# Editing a minibinder against a Caenorhabditis MSP domain-containing protein

The target is an MSP domain-containing protein from Caenorhabditis.

Target sequence: MLITSIKDLLNSQINCSSPHHDLVVYPKWIVFYSDVNYKKPCFVKFFIQNRDRFPVVYTIKSKQKLFKIMDSSCGILQPGEKKTFKLYLLAADDWPLGVNDYVHKHLKLAIENLRIPYNIKPENKLESQTIAKNIWKRSITEWPMERMYTKISVMLEKCE

Starting binder sequence: MKEKLEILAEYYKLSEKRKAKVEKLFNAYFKRHPEEETLDGMFKLYKRYMDNREILKEFYGIDL

In silico complex, binder last:
Amino acid sequence: MLITSIKDLLNSQINCSSPHHDLVVYPKWIVFYSDVNYKKPCFVKFFIQNRDRFPVVYTIKSKQKLFKIMDSSCGILQPGEKKTFKLYLLAADDWPLGVNDYVHKHLKLAIENLRIPYNIKPENKLESQTIAKNIWKRSITEWPMERMYTKISVMLEKCE
Amino acid sequence: MKEKLEILAEYYKLSEKRKAKVEKLFNAYFKRHPEEETLDGMFKLYKRYMDNREILKEFYGIDL
């Protein structure tokens, strides 16, 4: 029985397992520059790719509260699928600390994956995101040891 | 080979409370994935446990 929506998922029993590989992440270092001392928001692109021959859910987590990923920070990647993101850096007025507290610091995002059953075939992008969000929420209690992760490094450079 | 010995040494240093927690997590995992309950599977799982503990602590504030 196919699971194409959150409604199908909630009415089904599923089991998740560990991926065979971490997600591919490129670039491994995201670098921001600003000619206005970070007074304006900006973004840098990166991508992730599922190296496995089975579908996975992904999630992207930031410890620091100066970054945002539009659309959604979680979703489903089909076997071999590559997805590009924009990592947005908020304007410095919205940061928890000052610019000098973050420039040249080693900042990080965590990028996690978890193998999902083949019968999960969402109809569209919205259902894919909704299903993935549900699975990630459940994973803490249902599949705590099945999760895998990698990191992407982020650095803010000085202007000029 | 050397990696497996290092893993055993790390596990040995854990407190008895921590060891009990690891055993509970591993037992639950192998009930879900009985085909992975092998010597190699246990070492792979322990390595993943240490990685997952690190990320949950750093990014979620949870000590697994």
């Amino acid at each position: 029985m196919l699971i194409t929506s959150i409604k199908d998922l909630l009415n089904s029993q599923i089991n998740c397992s560990s991926p065979h590989h971490d997600l591919v992440v490129y670039p491994k270092w995201i670098v921001f520059y600003s000619d206005v001392n970070y007074k304006k928001p900006c973004f840098v692109k990166f991508f992730i790719q599922n190296r496995d021959r089975f579908p996975v859910v992904y999630t992207i987590k930031s410890k620091q509260k100066l970054f945002k990923i539009m659309d959604s920070s979680c979703g489903i990647l089909q076997p071999g699928e590559k997805k590009t993101f924009k990592l947005y850096l908020l304007a410095a007025d919205d940061w928890p600390l000052g610019v000098n507290d973050y420039v040249h610091k080693h900042l990080k995002l965590a990028i996690e994956n978890l193998r999902i059953p083949y019968n999960i075939k969402p109809e569209n992008k919205l259902e894919s995101q909704t299903i993935a969000k549900n699975i990630w929420k459940r994973s803490i209690t249902e599949w705590p040891m099945e999760r895998m992760y990698t990191k992407i490094s982020v650095m803010l450079e000085k202007c000029e | 080979m050397k990696e497996k010995l290092e893993i055993l040494a790390e596990y040995y240093k854990l407190s008895e409370k921590r060891k009990a927690k690891v055993e509970k997590l591993f037992n639950a995992y192998f009930k879900r994935h009985p085909e992975e309950e092998t010597l190699d599977g246990m070492f792979k799982l322990y390595k993943r446990y240490m990685d997952n503990r690190e990320i949950l602590k750093e990014f979620y504030g949870i000590d697994l």

All structures here are computed, and the effect of each edit is inferred from those predictions, not measured.

## Polar contacts along the third helix

What happens when the binder's asparagine 52 is changed to aspartate? Asn52, in the third helix, hydrogen-bonds to the backbone of the target's Arg147. The variant ranks lower than the starting design, which remains the template for further edits. Aspartate forms a salt bridge with Arg147 but loses the backbone bond. Its side chain cannot donate a hydrogen bond as an amide can, and the new charge pair apparently does not compensate.

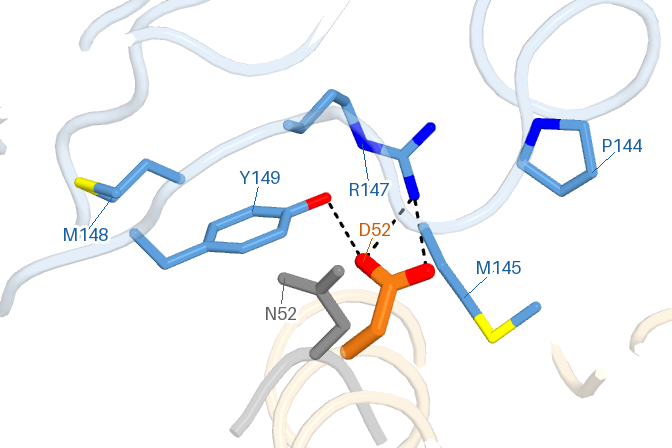
Asparagine 52 to aspartate near the target's Pro144, Arg147 and Tyr149, with the old side chain gray, the new one orange and target residues blue. Here and below, any dashes link polar atoms that lie close in one sampled model; the text follows the consensus of the predictions, so the two can differ.

How does changing the binder's arginine 48 to lysine affect the interface? Arg48 hydrogen-bonds to the target's Ser18 and the backbone of Met145. The two designs rank about level, and the template keeps arginine. Lysine makes both of the same bonds, suggesting that either long, positively charged donor can serve here.

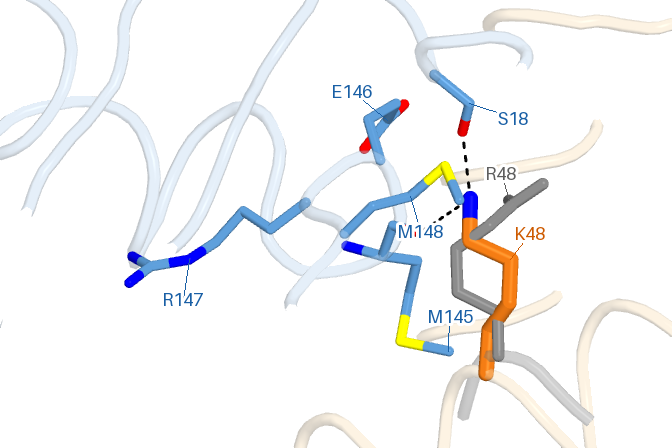
Arginine 48 to lysine beside the target's Ser18 and Met145.

What follows from changing glutamate 58 to glutamine? The binder's Glu58 forms salt bridges with the target's Lys108 and Lys151. The edit is expected to reduce affinity and is dropped. Glutamine loses both bridges and rests against the target's Lys63 instead. The two side chains have nearly the same shape, so negative charge is probably what suits this lysine-rich patch.

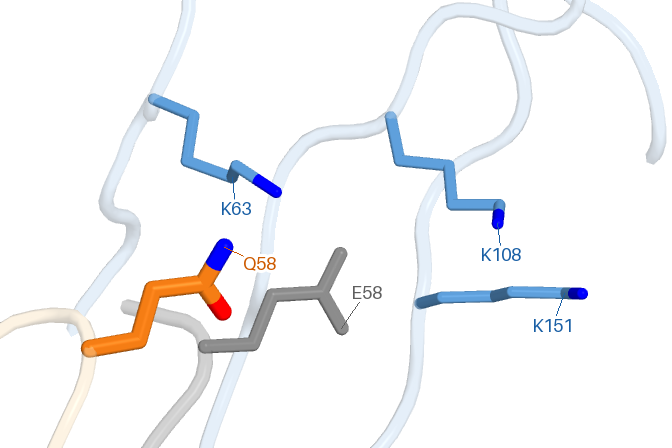
Glutamate 58 to glutamine among the target's Lys63, Lys108 and Lys151.

## The target's Met145 loop and nearby strands

What does an edit of tyrosine 29 to serine do? Tyr29, in the binder's second helix, lies against the target's Met145 and Glu146. The variant is predicted to bind far worse and is set aside. Its placement on the target is too uncertain for contacts to be read. Most likely, little serine cannot replace the broad surface that the ring presents to this loop.

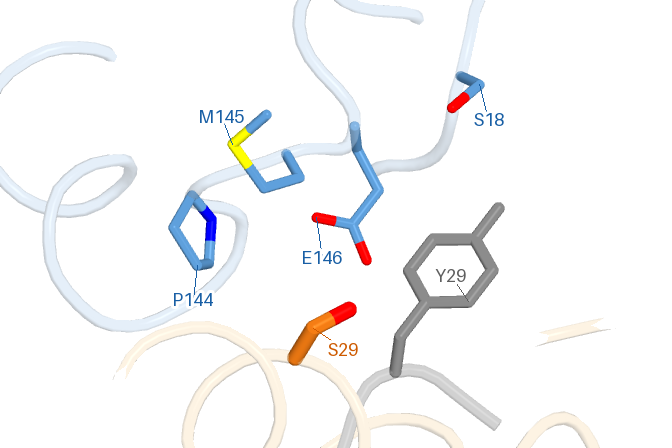
Tyrosine 29 to serine, shown with the target's Met145 and Glu146.

How does the binder fare with phenylalanine 59 changed to methionine? Phe59, in the third helix, touches the target's Lys61, Lys63, Lys108, Leu109 and Ala110. This variant underperforms in silico, so phenylalanine stays. Methionine still meets the last three but no longer reaches Lys61 or Lys63. A flat ring seems to span this patch better than a narrow, flexible chain.

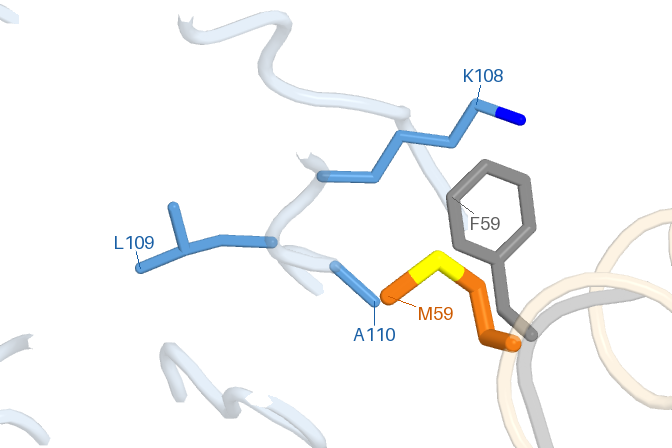
Phenylalanine 59 to methionine near the target's Lys108, Leu109 and Ala110, with the old binder superimposed on the new pose.

What if leucine 25 is changed to glutamate? Leu25, in the binder's second helix, sits against the target's Met145. The variant comes out behind in the prediction and is not kept. Glutamate still touches Met145, but the binder's Asn52 loses its bond to the target's Arg147 backbone. A charged group is plausibly a poor neighbour for the nonpolar methionine.

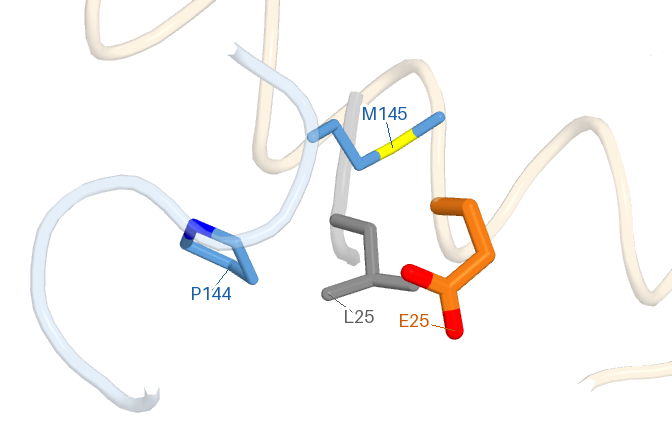
Leucine 25 to glutamate next to the target's Pro144 and Met145.

What is the effect of changing arginine 32 to methionine? Arg32, in the binder's second helix, forms a salt bridge with the target's Glu146 and a hydrogen bond to the backbone of Glu142. The variant ranks far lower, leaving the template unchanged. Methionine makes neither interaction and only grazes the target's Asn15. It has much of arginine's length, so the missing charged tip is the likely cause.

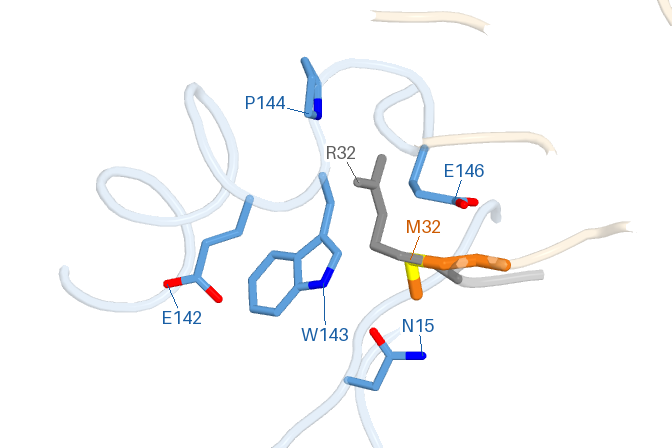
Arginine 32 to methionine, with the target's Asn15, Glu142 and Glu146.

How does an edit of isoleucine 55 to valine turn out? Ile55, in the binder's third helix, contacts the target's Ala110 and Tyr149. The edit is expected to enhance affinity, and this variant becomes the template. Valine keeps Tyr149 and touches the target's Glu112 in place of Ala110. The binder's Asn52 now nestles against the target's Arg147, although binder Glu58 loses its bridge to target Lys151. Removing one carbon may let the helix settle more comfortably.

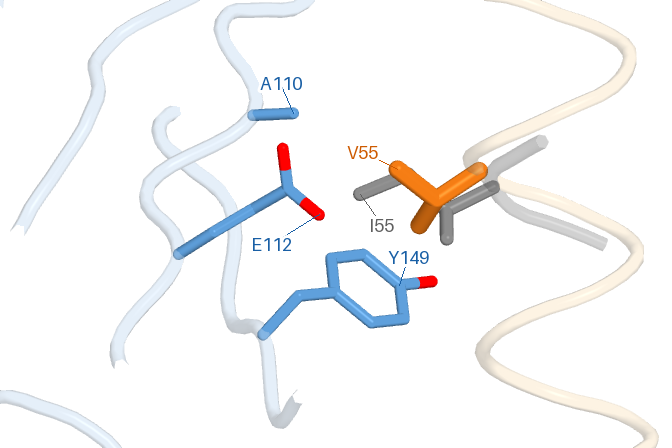
Isoleucine 55 to valine beside the target's Ala110, Glu112 and Tyr149.

What happens if leucine 25 is changed to tyrosine? In the template, the binder's Leu25 still leans on the target's Met145. The variant falls far behind in the prediction and is discarded. Tyrosine touches Met145 too, so the contacts do not explain the drop. Taken with the glutamate trial, it suggests a preference for a modestly sized, wholly nonpolar side chain.

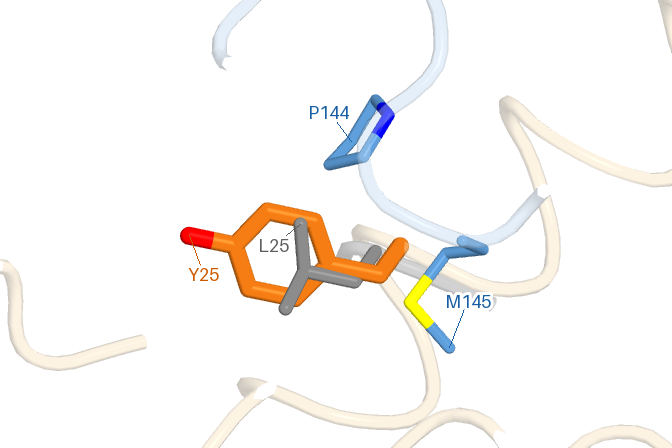
Leucine 25 to tyrosine next to the target's Pro144 and Met145.

What comes of changing histidine 33 to asparagine? His33, in the loop after the binder's second helix, lies against the target's Ser17 and Glu146 and hydrogen-bonds to the latter. The variant is predicted to bind worse, so histidine is retained. Asparagine preserves the hydrogen bond but not the packing, and the binder's Leu25 and Phe26 lose touch with the target's Met145. The ring appears to supply useful surface as well as a polar contact.

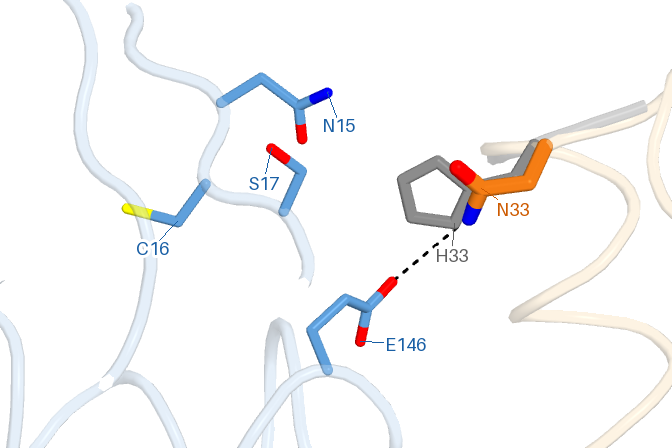
Histidine 33 to asparagine near the target's Ser17 and Glu146.

## Around the target's Ile140, Glu146 and Arg147

How does the design respond to changing leucine 56 to tyrosine? Leu56, in the binder's third helix, only brushes the target's Ile140 and Arg147. The variant outperforms the template in silico and replaces it, carrying Val55 along. Tyrosine fits against the target's Ile140, Pro144 and Arg147 and hydrogen-bonds to the backbones of Ser139 and Ile140. The binder's Leu25 and Phe26 lose contact with the target's Met145, but filling underused space with a hydroxyl-tipped ring probably outweighs that.

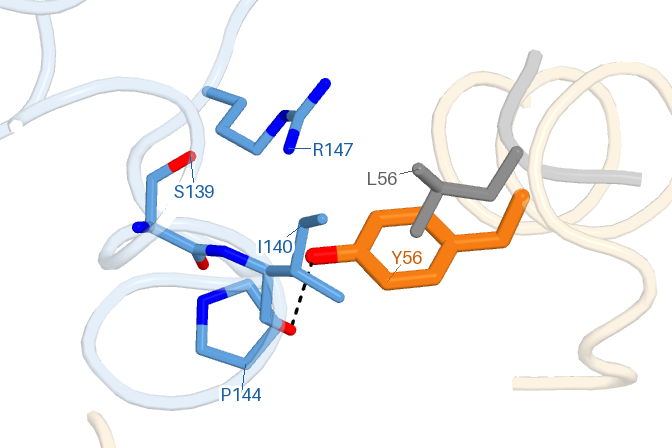
Leucine 56 to tyrosine among the target's Ser139, Ile140, Pro144 and Arg147.

What about changing arginine 32 to tyrosine? In this template, the binder's Arg32 forms a salt bridge with the target's Glu146. The edit is expected to reduce affinity sharply and is not adopted. The prediction finds no reliable arrangement for the complex, so new contacts cannot be assigned. Like methionine, tyrosine lacks a positive charge, which again points to the pairing with Glu146.

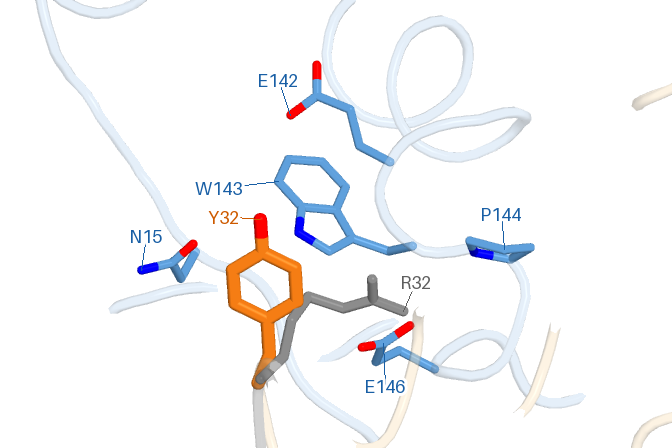
Arginine 32 to tyrosine near the target's Glu142 and Glu146, with the variant overlaid on the earlier design's pose.

## The length of the third helix

What does changing aspartate 40 to glutamate do? Asp40, early in the binder's third helix, has no consistent contact with the target. The variant comes out ahead in the prediction and becomes the template, keeping Val55 and Tyr56. Glutamate has no consistent contact either. Farther along, the binder's Glu54 gains packing and a hydrogen bond with the target's Tyr149, and binder Glu58 gains a backbone hydrogen bond to target Lys63. Glutamate generally favors helices more than aspartate does, so the effect may be indirect, but the contacts do not establish a cause.

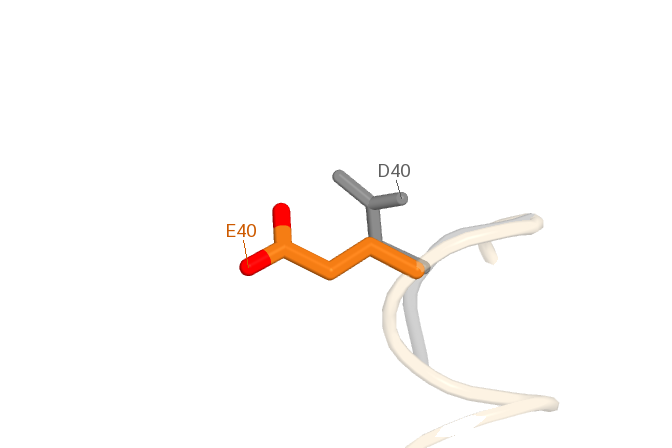
Aspartate 40 to glutamate, with no target residue near enough to be drawn.

What results from changing tyrosine 60 to glutamate? The binder's Tyr60 hydrogen-bonds to the target's Lys61 and Arg147 and rests on Ile140 and Arg147. The variant ranks much lower, and the template keeps tyrosine. Glutamate forms a salt bridge with Lys61 but gives up Ile140 and Arg147, while the binder's Asn52 loses its bond to the Arg147 backbone. One charge pair seems a poor substitute for a ring that links several target residues.

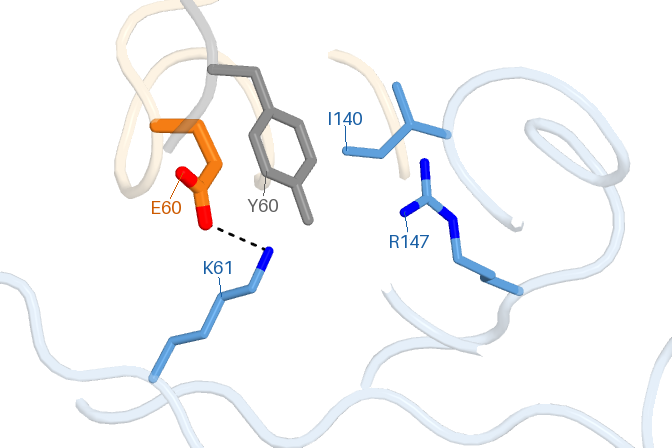
Tyrosine 60 to glutamate, with the target's Lys61, Ile140 and Arg147.

What happens when tyrosine 56 is changed to isoleucine? The binder's Tyr56 now hydrogen-bonds to the backbone of the target's Ile140 and lies against Ile140, Pro144 and Arg147. The variant is predicted to bind much worse, so Tyr56 stays. Isoleucine loses all these contacts and touches the target's Tyr149 instead. Like the original leucine, it presumably lacks the reach and the hydroxyl to engage this site.

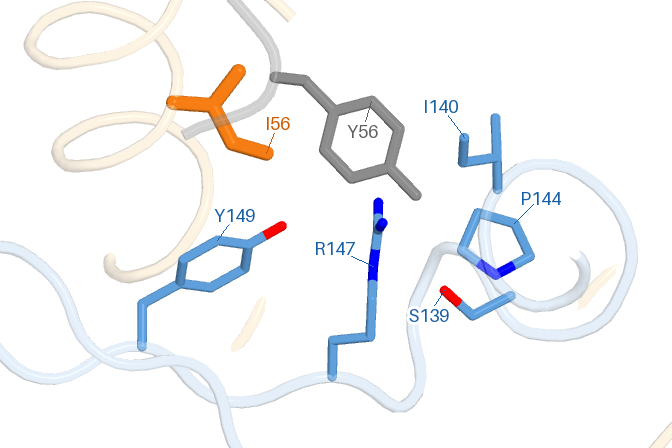
Tyrosine 56 to isoleucine near the target's Ile140, Pro144, Arg147 and Tyr149.

How does an edit of arginine 48 to glutamine compare? The binder's Arg48 still hydrogen-bonds to the target's Ser18 and the backbone of Met145. The variant underperforms in silico and is not carried forward. Glutamine trades both bonds for one to the backbone of the target's Arg147. Since lysine preserves them, length and positive charge probably matter more than arginine's particular shape.

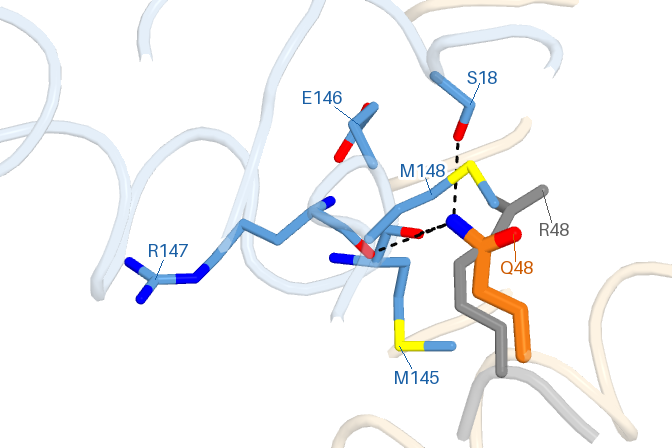
Arginine 48 to glutamine beside the target's Ser18, Met145 and Arg147.

## The interface as a whole

The best design combines isoleucine 55 to valine, leucine 56 to tyrosine and aspartate 40 to glutamate. It ranks far higher than the starting design, and its interface is predicted with confidence.

Final binder sequence: MKEKLEILAEYYKLSEKRKAKVEKLFNAYFKRHPEEETLEGMFKLYKRYMDNREVYKEFYGIDL

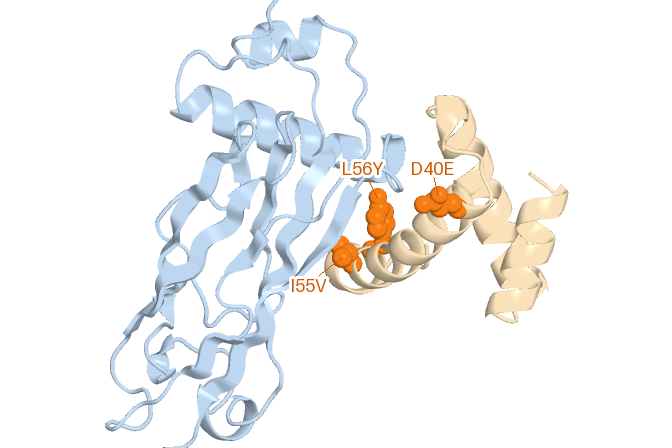
The whole final complex, with the target pale blue, the binder pale orange and the side chains that differ from the start as orange spheres.

The predictions favor rings at several binder positions: Tyr29 against the target's Met145 and Glu146, His33 against Ser17 and Glu146, Phe59 over Lys61, Lys63 and Ala110, and Tyr56 and Tyr60 against Ile140 and Arg147. The binder's Leu45 and Tyr49 also cover the target's Met145, and binder Asp51 and Glu54 meet target Tyr149, though these four go untested.

Among the binder's polar positions, the predictions favor arginine at 32 for the target's Glu146, arginine or lysine at 48 for Ser18 and the Met145 backbone, asparagine at 52 for the Pro144 and Arg147 backbones, and glutamate at 58 for Lys108. They also prefer compact valine at binder position 55, leucine at 25 and, away from the interface, glutamate at 40.

On this computed evidence, a binder should avoid giving up those rings, neutralizing positions 32, 48 or 58, placing charge or bulk at 25, or trading established hydrogen bonds and packing for a lone salt bridge.